# Substitutions in a nanobody against a TusA family sulfurtransferase

The starting design is a 124-residue nanobody that sits against a mostly helical face of a TusA family sulfurtransferase from Gammaproteobacteria.

Target sequence: MSAPIREFDVSGVAAPFYVLRAKQVLDQMAVGQILALTTDAPHAPREIRSLVEHLGHQLVSGEATGGSHRFMIRRL

Starting nanobody: QVQLVESGGGLVQPGGSLRLSCAASGFTLSGSLMGWFRQDPGKEREFVAALLWFVGVTAYADSVKGRFTISRDNAKNTLYLQMNNPKPEDTAVYYCARNTRLGSDGFDEEDYYWGQGTQVTVSS

Backbone model:
């Protein structure tokens, strides 16, 4: 089994709280797992990149559609 | 035990600047969401600014955006509020605060542990 994906939708949660909640989920995940994070926070690309860099994980992808952002983050 | 000790308050002229400090101890700062609130007598506390310690992600009340800056010094375990271009309506007691509620998603006063406050007076 390759890396299983965990879905986590934090739409409606504003900065900085949605970032804190994403960290809390990543801390619980096993190494190699992927978090599929969804948020409507307007500055999410910058803020999630900062989170991933500080935690030492891998930002696999990020897409925006209709005011929503979806990130794939590998827990390292 | 958790301690938050504010300092740096005082009298300031409109258009001047003042920096508030909050010395923090008794908890792990790296996982903490910290903030500043302010209050006039007889009124509810008003959110001013917040900072998620380890990544530096911030939020500001609209009334202070562009004028106030929240920051931290990891070596000193100290949170700052730089108040530039203060206005008479910024006069208040300023409180350092630490979020204490897991899963918190807002700036509700009851979700925070408070310091003693420091008075800022902006002359009119």
């Amino acid at each position: 089994m390759s890396a299983p994906i965990r879905e986590f939708d934090v739409s409606g949660v504003a900065a900085p709280f949605y970032v804190l909640r994403a960290k809390q989920v990543l801390d619980q995940m096993a190494v190699g797992q992927i978090l599929a994070l969804t948020t409507d926070a307007p500055h999410a690309p910058r803020e999630i990149r900062s989170l991933v860099e500080h935690l030492g994980h891998q930002l696999v992808s990020g897409e925006a559609t209709g005011g929503s952002h979806r990130f794939m983050i590998r827990r390292l | 035990q958790v301690q938050l000790v504010e300092s740096g308050g005082g009298l300031v002229q409109p258009g001047g600047s003042l920096r508030l400090s909050c010395a923090a101890s008794g908890f792990t700062l790296s996982g903490s969401l910290m903030g500043w609130f302010r209050q006039d007598p007889g009124k509810e506390r008003e959110f001013v600014a917040a900072l998620l310690w380890f990544v530096g992600v911030t939020a500001y009340a609209d009334s202070v955006k562009g004028r106030f800056t929240i920051s931290r010094d990891n070596a000193k375990n100290t949170l700052y509020l730089q108040m530039n271009n203060p206005k008479p309506e910024d006069t208040a007691v300023y409180y350092c605060a630490r979020n204490t509620r897991l899963g918190s998603d807002g700036f509700d006063e009851e979700d925070y542990y408070w310091g003693q406050g420091t008075q800022v007076t902006v002359s009119s």

Numbering runs sequentially along each chain, without an antibody scheme. Every structure and binding outcome here is computed, not measured.

The nanobody's CDR1 lays Leu33 against target Pro16 and Phe17, and CDR3 meets the same Phe17 with Ser104 and Phe107. In CDR2, Leu52 covers target Val19 and Leu20, while Val57 touches target Pro16 and Glu47. Binder Phe54 rests on target Lys23, Leu51, His54 and Leu55, and binder Val55 on target Ser50 and His54.

Each step modifies the working design, meaning the best so far, and is compared with it. All substitutions are in the binder.

## Step 1: Leu33Asp and Gly106Ser

The Leu33Asp and Gly106Ser variant is predicted to associate far less readily than the starting design, which stays. Leu33 covers target Pro16 and Phe17, while Gly106 only grazes Phe17. The variant has no reliable pose, so its contacts are unknown. Burying a carboxylate against nonpolar rings is a plausible cost.

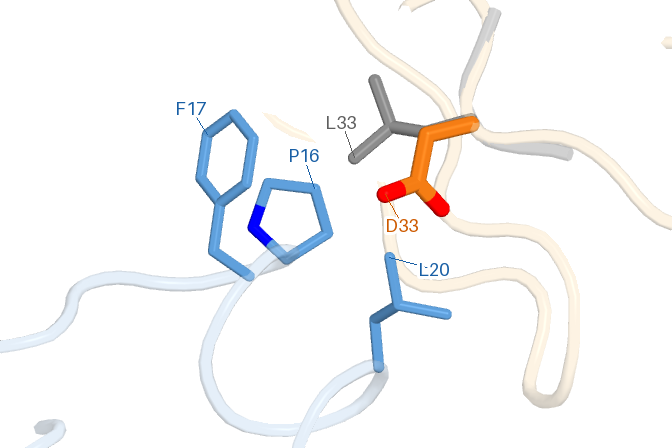
Leu33Asp overlaid on the earlier pose near target Pro16, Phe17 and Leu20, with the old side chain gray, the new one orange and target residues blue. These views use one predicted model apiece and draw its polar contacts as dashes; a bond that most other predictions lack is treated as absent in the text.

## Step 2: Asn99Pro and Ser104Gln

Should the binder carry Asn99Pro and Ser104Gln, its predicted affinity falls sharply, so both are dropped. Asn99 brushes target Phe17 and Ser104 lies against it, but the variant cannot be placed with confidence. Proline restricts the backbone and glutamine needs more room than serine, so either might disturb CDR3.

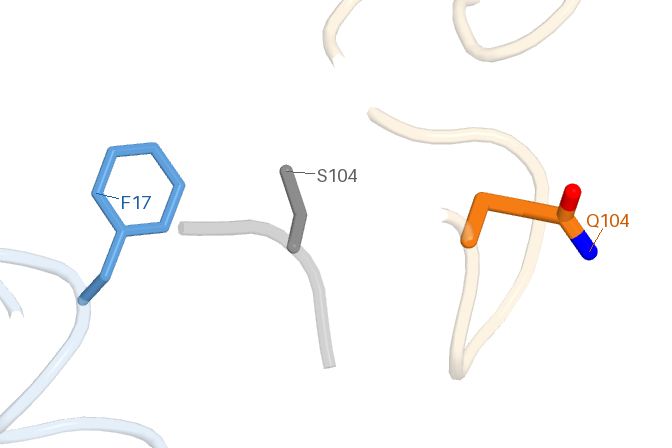
Ser104Gln overlaid on the earlier pose beside target Phe17.

## Step 3: Val55Tyr and Tyr112Trp

With Val55Tyr and Tyr112Trp, modelled recognition of the target deteriorates, and neither is kept. Binder Val55 sits against target Ser50 and His54, and Tyr112 is at the fringe of target Phe17. Both replacements are bulkier, which could cause crowding, though no dependable pose emerges to show it.

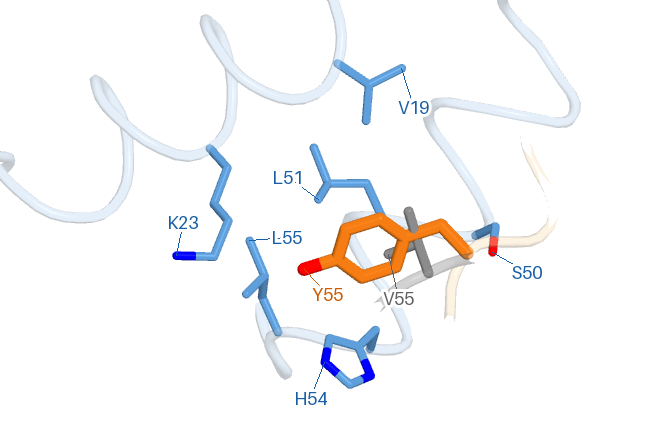
Val55Tyr with target Val19, Lys23, Ser50, Leu51, His54 and Leu55.

## Step 4: Leu33Val and Leu52Gly

Carrying Leu33Val and Leu52Gly, the computed complex appears far less stable, and the pair is discarded. The leucines cover target Pro16, Phe17, Val19 and Leu20 between them. The variant's placement is uncertain, but shortening one side chain and removing the other would probably leave this hydrophobic patch poorly filled.

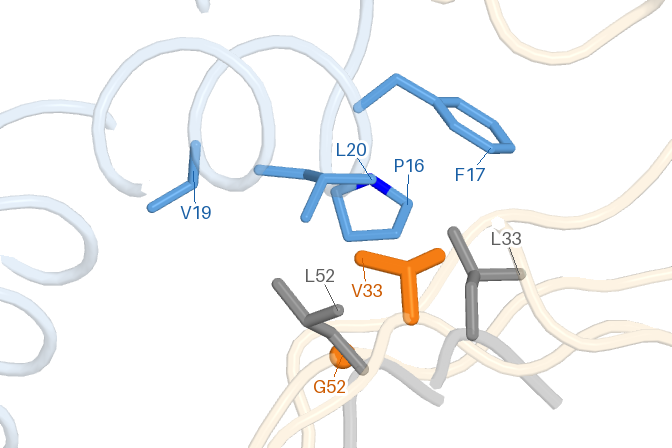
Leu33Val and Leu52Gly with target Pro16, Phe17, Val19 and Leu20.

## Step 5: Leu33Ile

With Leu33Ile, affinity is expected to increase, and this becomes the working design. Isoleucine keeps leucine's contacts with target Pro16 and Phe17 and also reaches Leu20. Elsewhere, binder Asp105 settles against target Val13. The two side chains are equal in size, so the gain probably comes from shape, with branching nearer the backbone suiting this patch.

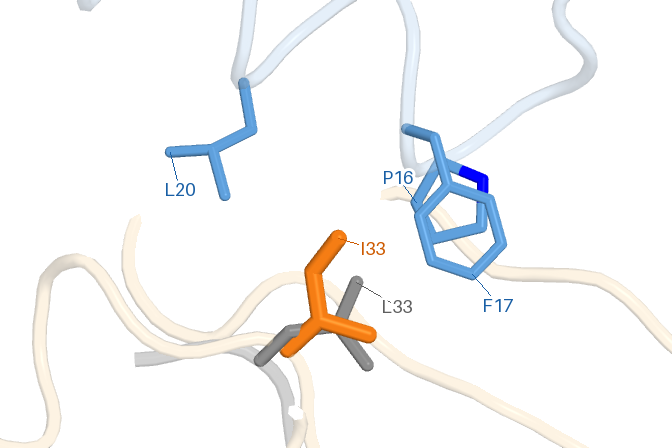
Leu33Ile with target Pro16, Phe17 and Leu20.

## Step 6: Ile33Thr and Phe54Ile

The Ile33Thr and Phe54Ile variant is predicted to associate less readily, so the working design stands. Thr33 holds target Phe17 but loses Pro16 and Leu20. Binder Ile54 keeps target Lys23 and His54 but loses Leu51, and binder Leu102 picks up target Gln24. Both replacements offer less nonpolar surface, and this step cannot separate their effects.

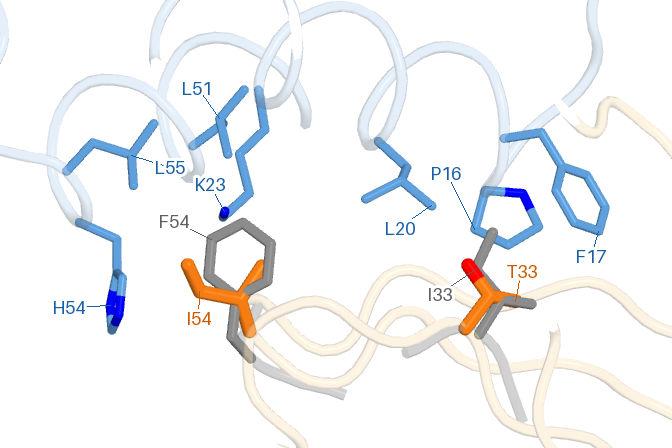
Ile33Thr and Phe54Ile with target Pro16, Phe17, Leu20, Lys23, Leu51, His54 and Leu55.

## Step 7: Ala59Leu and Asp105Tyr

Should the binder carry Ala59Leu and Asp105Tyr, its computed affinity drops steeply, and neither goes forward. Ala59 skims target Ala15 and Pro16, while Asp105 rests on target Val13. No trustworthy pose results. The larger side chains may not fit around the loop that leads into the target's helix.

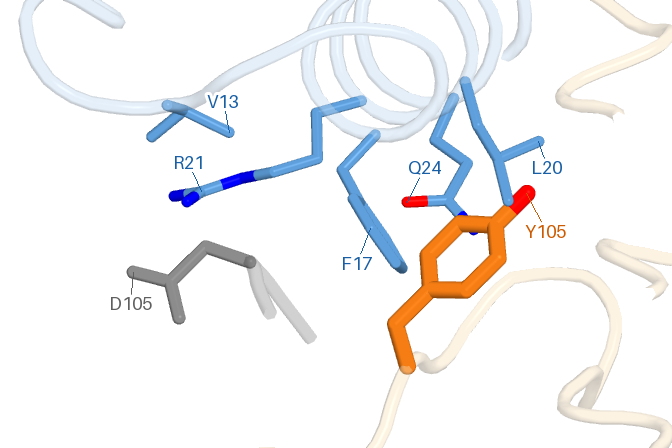
Asp105Tyr overlaid on the earlier pose near target Val13, Phe17, Leu20, Arg21 and Gln24.

## Step 8: Ile33Leu and Gly103Asp

With Ile33Leu and Gly103Asp, predicted recognition deteriorates badly, so both are dropped. Returning to leucine gives up target Leu20. Where Gly103 hardly meets target Arg21, Asp103 forms a backbone hydrogen bond to it, and binder Leu102 gains target Gln24. These additions evidently do not compensate, and losing glycine's flexibility may add to the cost.

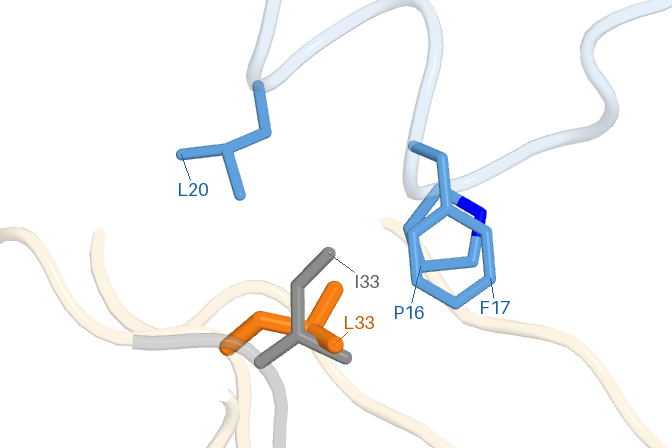
Ile33Leu with target Pro16, Phe17 and Leu20.

## Step 9: Ala50Glu and Val55Thr

Carrying Ala50Glu and Val55Thr, the modelled complex appears much less stable, and the working design is unchanged. In it, binder Ala50 touches target Pro16 and binder Val55 touches target His54. The variant has no settled pose. Both substitutions put polar groups into nonpolar contacts, and a charged glutamate beside the proline looks especially hard to accommodate.

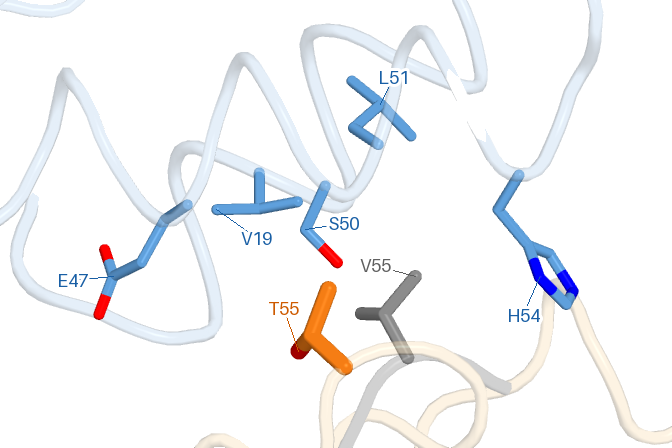
Val55Thr with target Val19, Glu47, Ser50, Leu51 and His54.

## Step 10: Asn99Leu and Gly106Ser

With Asn99Leu and Gly106Ser, affinity is expected to increase, and both join the working design. Leu99 packs against target Phe17, which asparagine only brushes. Ser106 stays at the edge of that ring, as glycine does. Better hydrophobic cover of Phe17 is a reasonable explanation, although neither substitution is tested alone. Serine's presence here also suggests that Leu33Asp is the main problem in step 1.

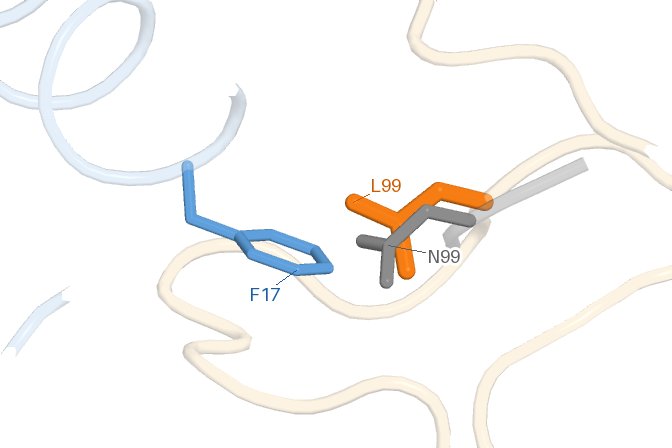
Asn99Leu beside target Phe17.

## Step 11: Phe54Ile and Asp105Asn

The Phe54Ile and Asp105Asn variant is predicted to associate more readily, and it becomes the working design. Binder Ile54 retains target Lys23 and His54, giving up Leu51, Leu55 and a backbone hydrogen bond to His54. Position 105 keeps target Val13 but trades a salt bridge with Arg21 for hydrogen bonds to the backbone of Gly12 and Ala14. Binder Ala50, Val55 and Leu102 also gain contact with target Pro16, Ser50 and Phe17, respectively.

Unlike aspartate, asparagine can donate hydrogen bonds from its side chain, which may suit the target's loop. Phe54Ile also appears in the unfavorable step 6, so its own contribution remains unclear.

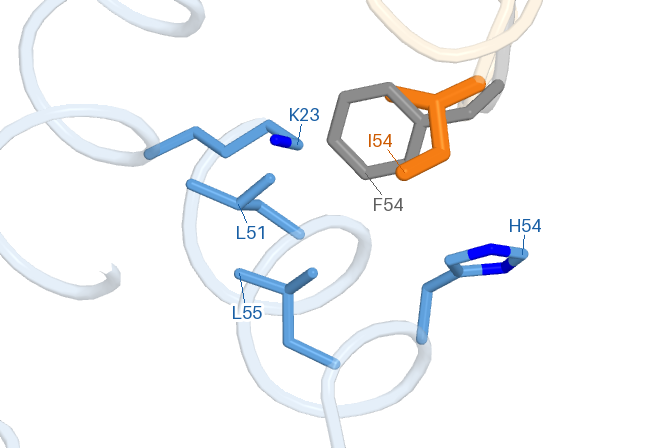
Phe54Ile with target Lys23, Leu51, His54 and Leu55.

## Step 12: Ile33Ala and Leu102Met

Should the binder carry Ile33Ala and Leu102Met, its predicted affinity falls a long way, and neither is retained. Ala33 keeps target Phe17 but loses Pro16 and Leu20. Met102 keeps target Arg21 but loses Phe17 and Leu20. Binder Val55, Val57 and Asn105 also let go of target Ser50, Val19 and Gly12, respectively. Uncovering the hydrophobic center seems to loosen the surrounding interface too.

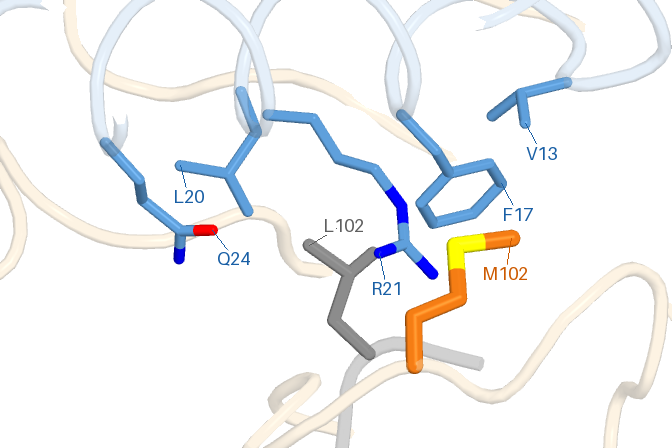
Leu102Met with target Val13, Phe17, Leu20, Arg21 and Gln24.

## Step 13: Ile54Ser and Ser106Thr

With Ile54Ser and Ser106Thr, computed recognition deteriorates greatly, so the pair is set aside. Binder Ser54 keeps target His54 but loses Lys23. Thr106 only grazes target Phe17, against which Ser106 now packs in the working design. Binder Leu102 comes away from target Phe17, Leu20 and Arg21. The lost packing probably outweighs a new contact from binder Val55 to target Leu51 and a hydrogen bond from Asn105 to target Arg21.

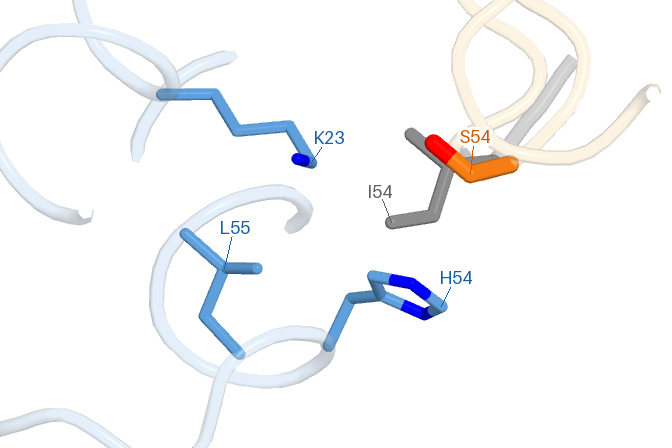
Ile54Ser with target Lys23, His54 and Leu55.

## Step 14: Ala50Ile and Ala59Tyr

Carrying Ala50Ile and Ala59Tyr, the modelled complex appears far less stable, and both alanines stay. Binder Ile50 still touches target Pro16, and Tyr59 presses on target Ala15, Pro16 and Glu47, well beyond alanine's light contact. Binder Ile54 gains a backbone hydrogen bond to target His54, and binder Val55 reaches target Leu51. However, Ile33 loses target Pro16 and Phe17, and Val57 loses Pro16. The added bulk may wedge the central contacts apart.

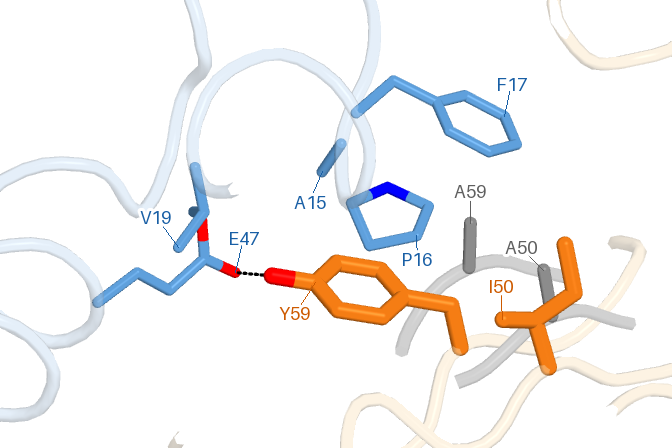
Ala50Ile and Ala59Tyr with target Ala15, Pro16, Phe17, Val19 and Glu47.

## Step 15: Ala50Leu and Leu52Ile

With Ala50Leu and Leu52Ile, affinity is expected to decrease sharply, and neither is adopted. Binder Ala50 meets target Pro16, and Leu52 covers target Val19 and Leu20, but the variant's position is unresolved. Glutamate, isoleucine and leucine at binder position 50 all accompany large setbacks, which suggests limited room, though each comes with a second substitution.

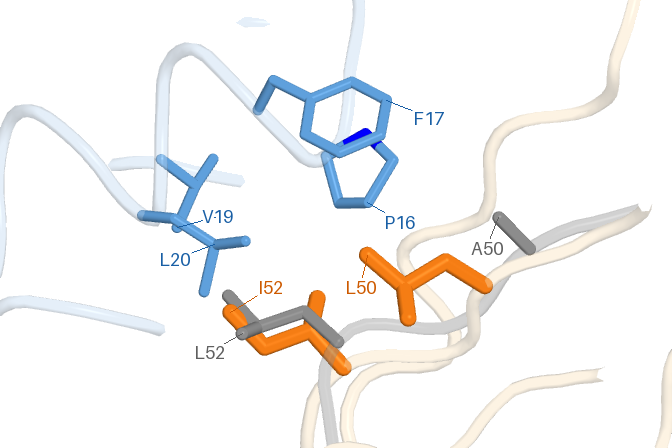
Ala50Leu and Leu52Ile with target Pro16, Phe17, Val19 and Leu20.

## Step 16: Leu52Lys and Ser104Gly

The Leu52Lys and Ser104Gly variant is predicted to associate much less readily and is discarded. Leu52 lies on target Val19 and Leu20, whereas Ser104 now only skirts target Val13, Phe17 and Arg21. No credible pose is available. Lysine would bring a charge onto a nonpolar patch, and glycine might slacken CDR3.

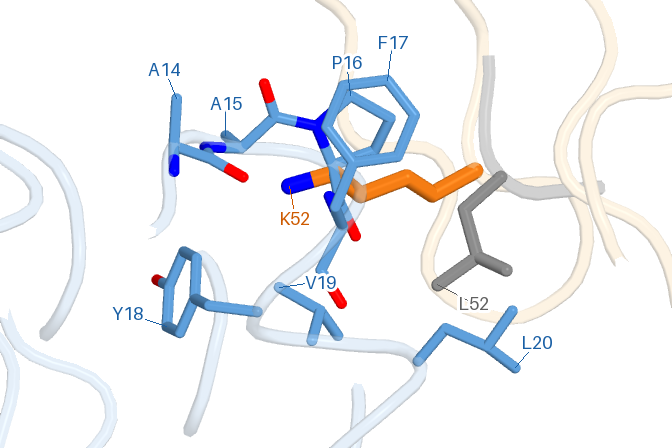
Leu52Lys overlaid on the earlier pose beside target Ala14 through Leu20.

## Step 17: Ile54Asn

Should the binder carry Ile54Asn, its predicted affinity falls, so isoleucine stays. Like serine, asparagine keeps target His54 and loses Lys23, while binder Val55 gains target Leu51. This single substitution suggests that the position needs a nonpolar side chain able to lie along the lysine's hydrocarbon stem, as both isoleucine and phenylalanine can.

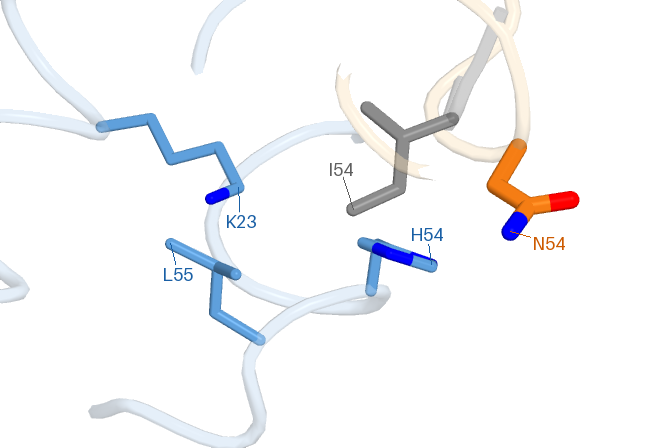
Ile54Asn with target Lys23, His54 and Leu55.

## Step 18: Ile33Leu and Val57Ile

With Ile33Leu and Val57Ile, modelled recognition deteriorates, and both are dropped. Leu33 again misses target Leu20, while Ile57 matches valine's contacts with target Pro16, Val19 and Glu47. Binder Asn105 gains a hydrogen bond to target Arg21, but binder Ala50 loses target Pro16, and Leu102 loses target Phe17 and Leu20. The result agrees with the preference for Ile33 in step 5, leaving Val57Ile's own effect unknown.

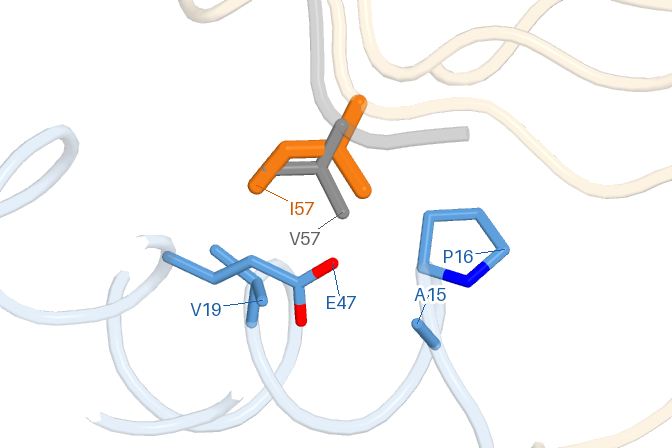
Val57Ile with target Ala15, Pro16, Val19 and Glu47.

## Step 19: Ser106Trp

Carrying Ser106Trp, the computed complex appears less stable, so serine stays. Tryptophan touches target Phe17 just as serine does. However, binder Asn105 loses target Val13 and its hydrogen bond to Gly12, and binder Val55 loses target Ser50. The large ring probably displaces its neighbor from the target's loop.

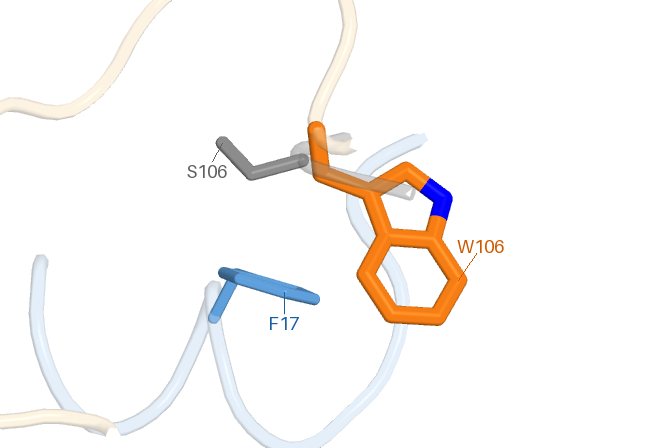
Ser106Trp beside target Phe17.

## The resulting design

The best design overall comes from step 11 and carries Leu33Ile, Phe54Ile, Asn99Leu, Asp105Asn and Gly106Ser. It is predicted to bind far better than the starting nanobody, with a confidently modelled interface.

Final nanobody: QVQLVESGGGLVQPGGSLRLSCAASGFTLSGSIMGWFRQDPGKEREFVAALLWIVGVTAYADSVKGRFTISRDNAKNTLYLQMNNPKPEDTAVYYCARLTRLGSNSFDEEDYYWGQGTQVTVSS

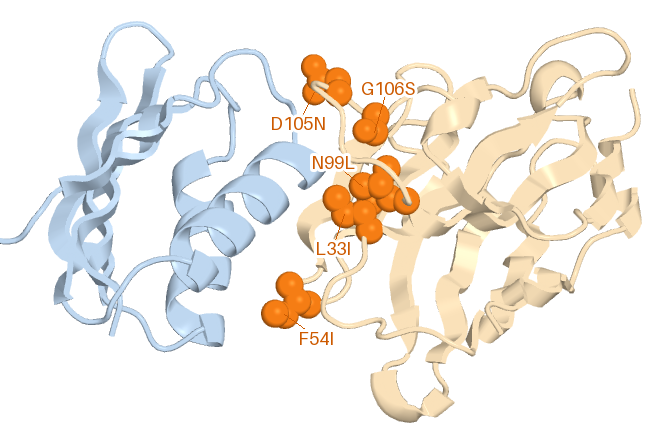
The whole final complex, with the target pale blue, the binder pale orange and side chains that differ from the start as orange spheres.

## What this target wants from a binder

The predictions favor close nonpolar packing around target Pro16, Phe17, Val19 and Leu20. Binder Ile33 is the best-supported choice, spanning Pro16, Phe17 and Leu20. Leu52 and Val57 cover target Val19, while Leu99, Leu102 and Phe107 surround target Phe17.

At the edges, the models favor a hydrophobic residue at binder position 54 against target Lys23 and His54, with compact Val55 beside it. In CDR3, the preferred design uses Asn105 to hydrogen bond with the backbone of target Gly12 and Ala14, and the backbone of Gly103 to bond with target Arg21.

Small side chains appear to suit binder positions 50, 59 and 106. The predictions argue against charges on the hydrophobic patch, shorter side chains at binder positions 33 and 52, polar ones at 54, and bulk that adds peripheral contacts at the expense of central ones. Much of this rests on paired substitutions, so the firmest preferences are those tested alone: isoleucine over leucine at 33, isoleucine over asparagine at 54, and serine over tryptophan at 106.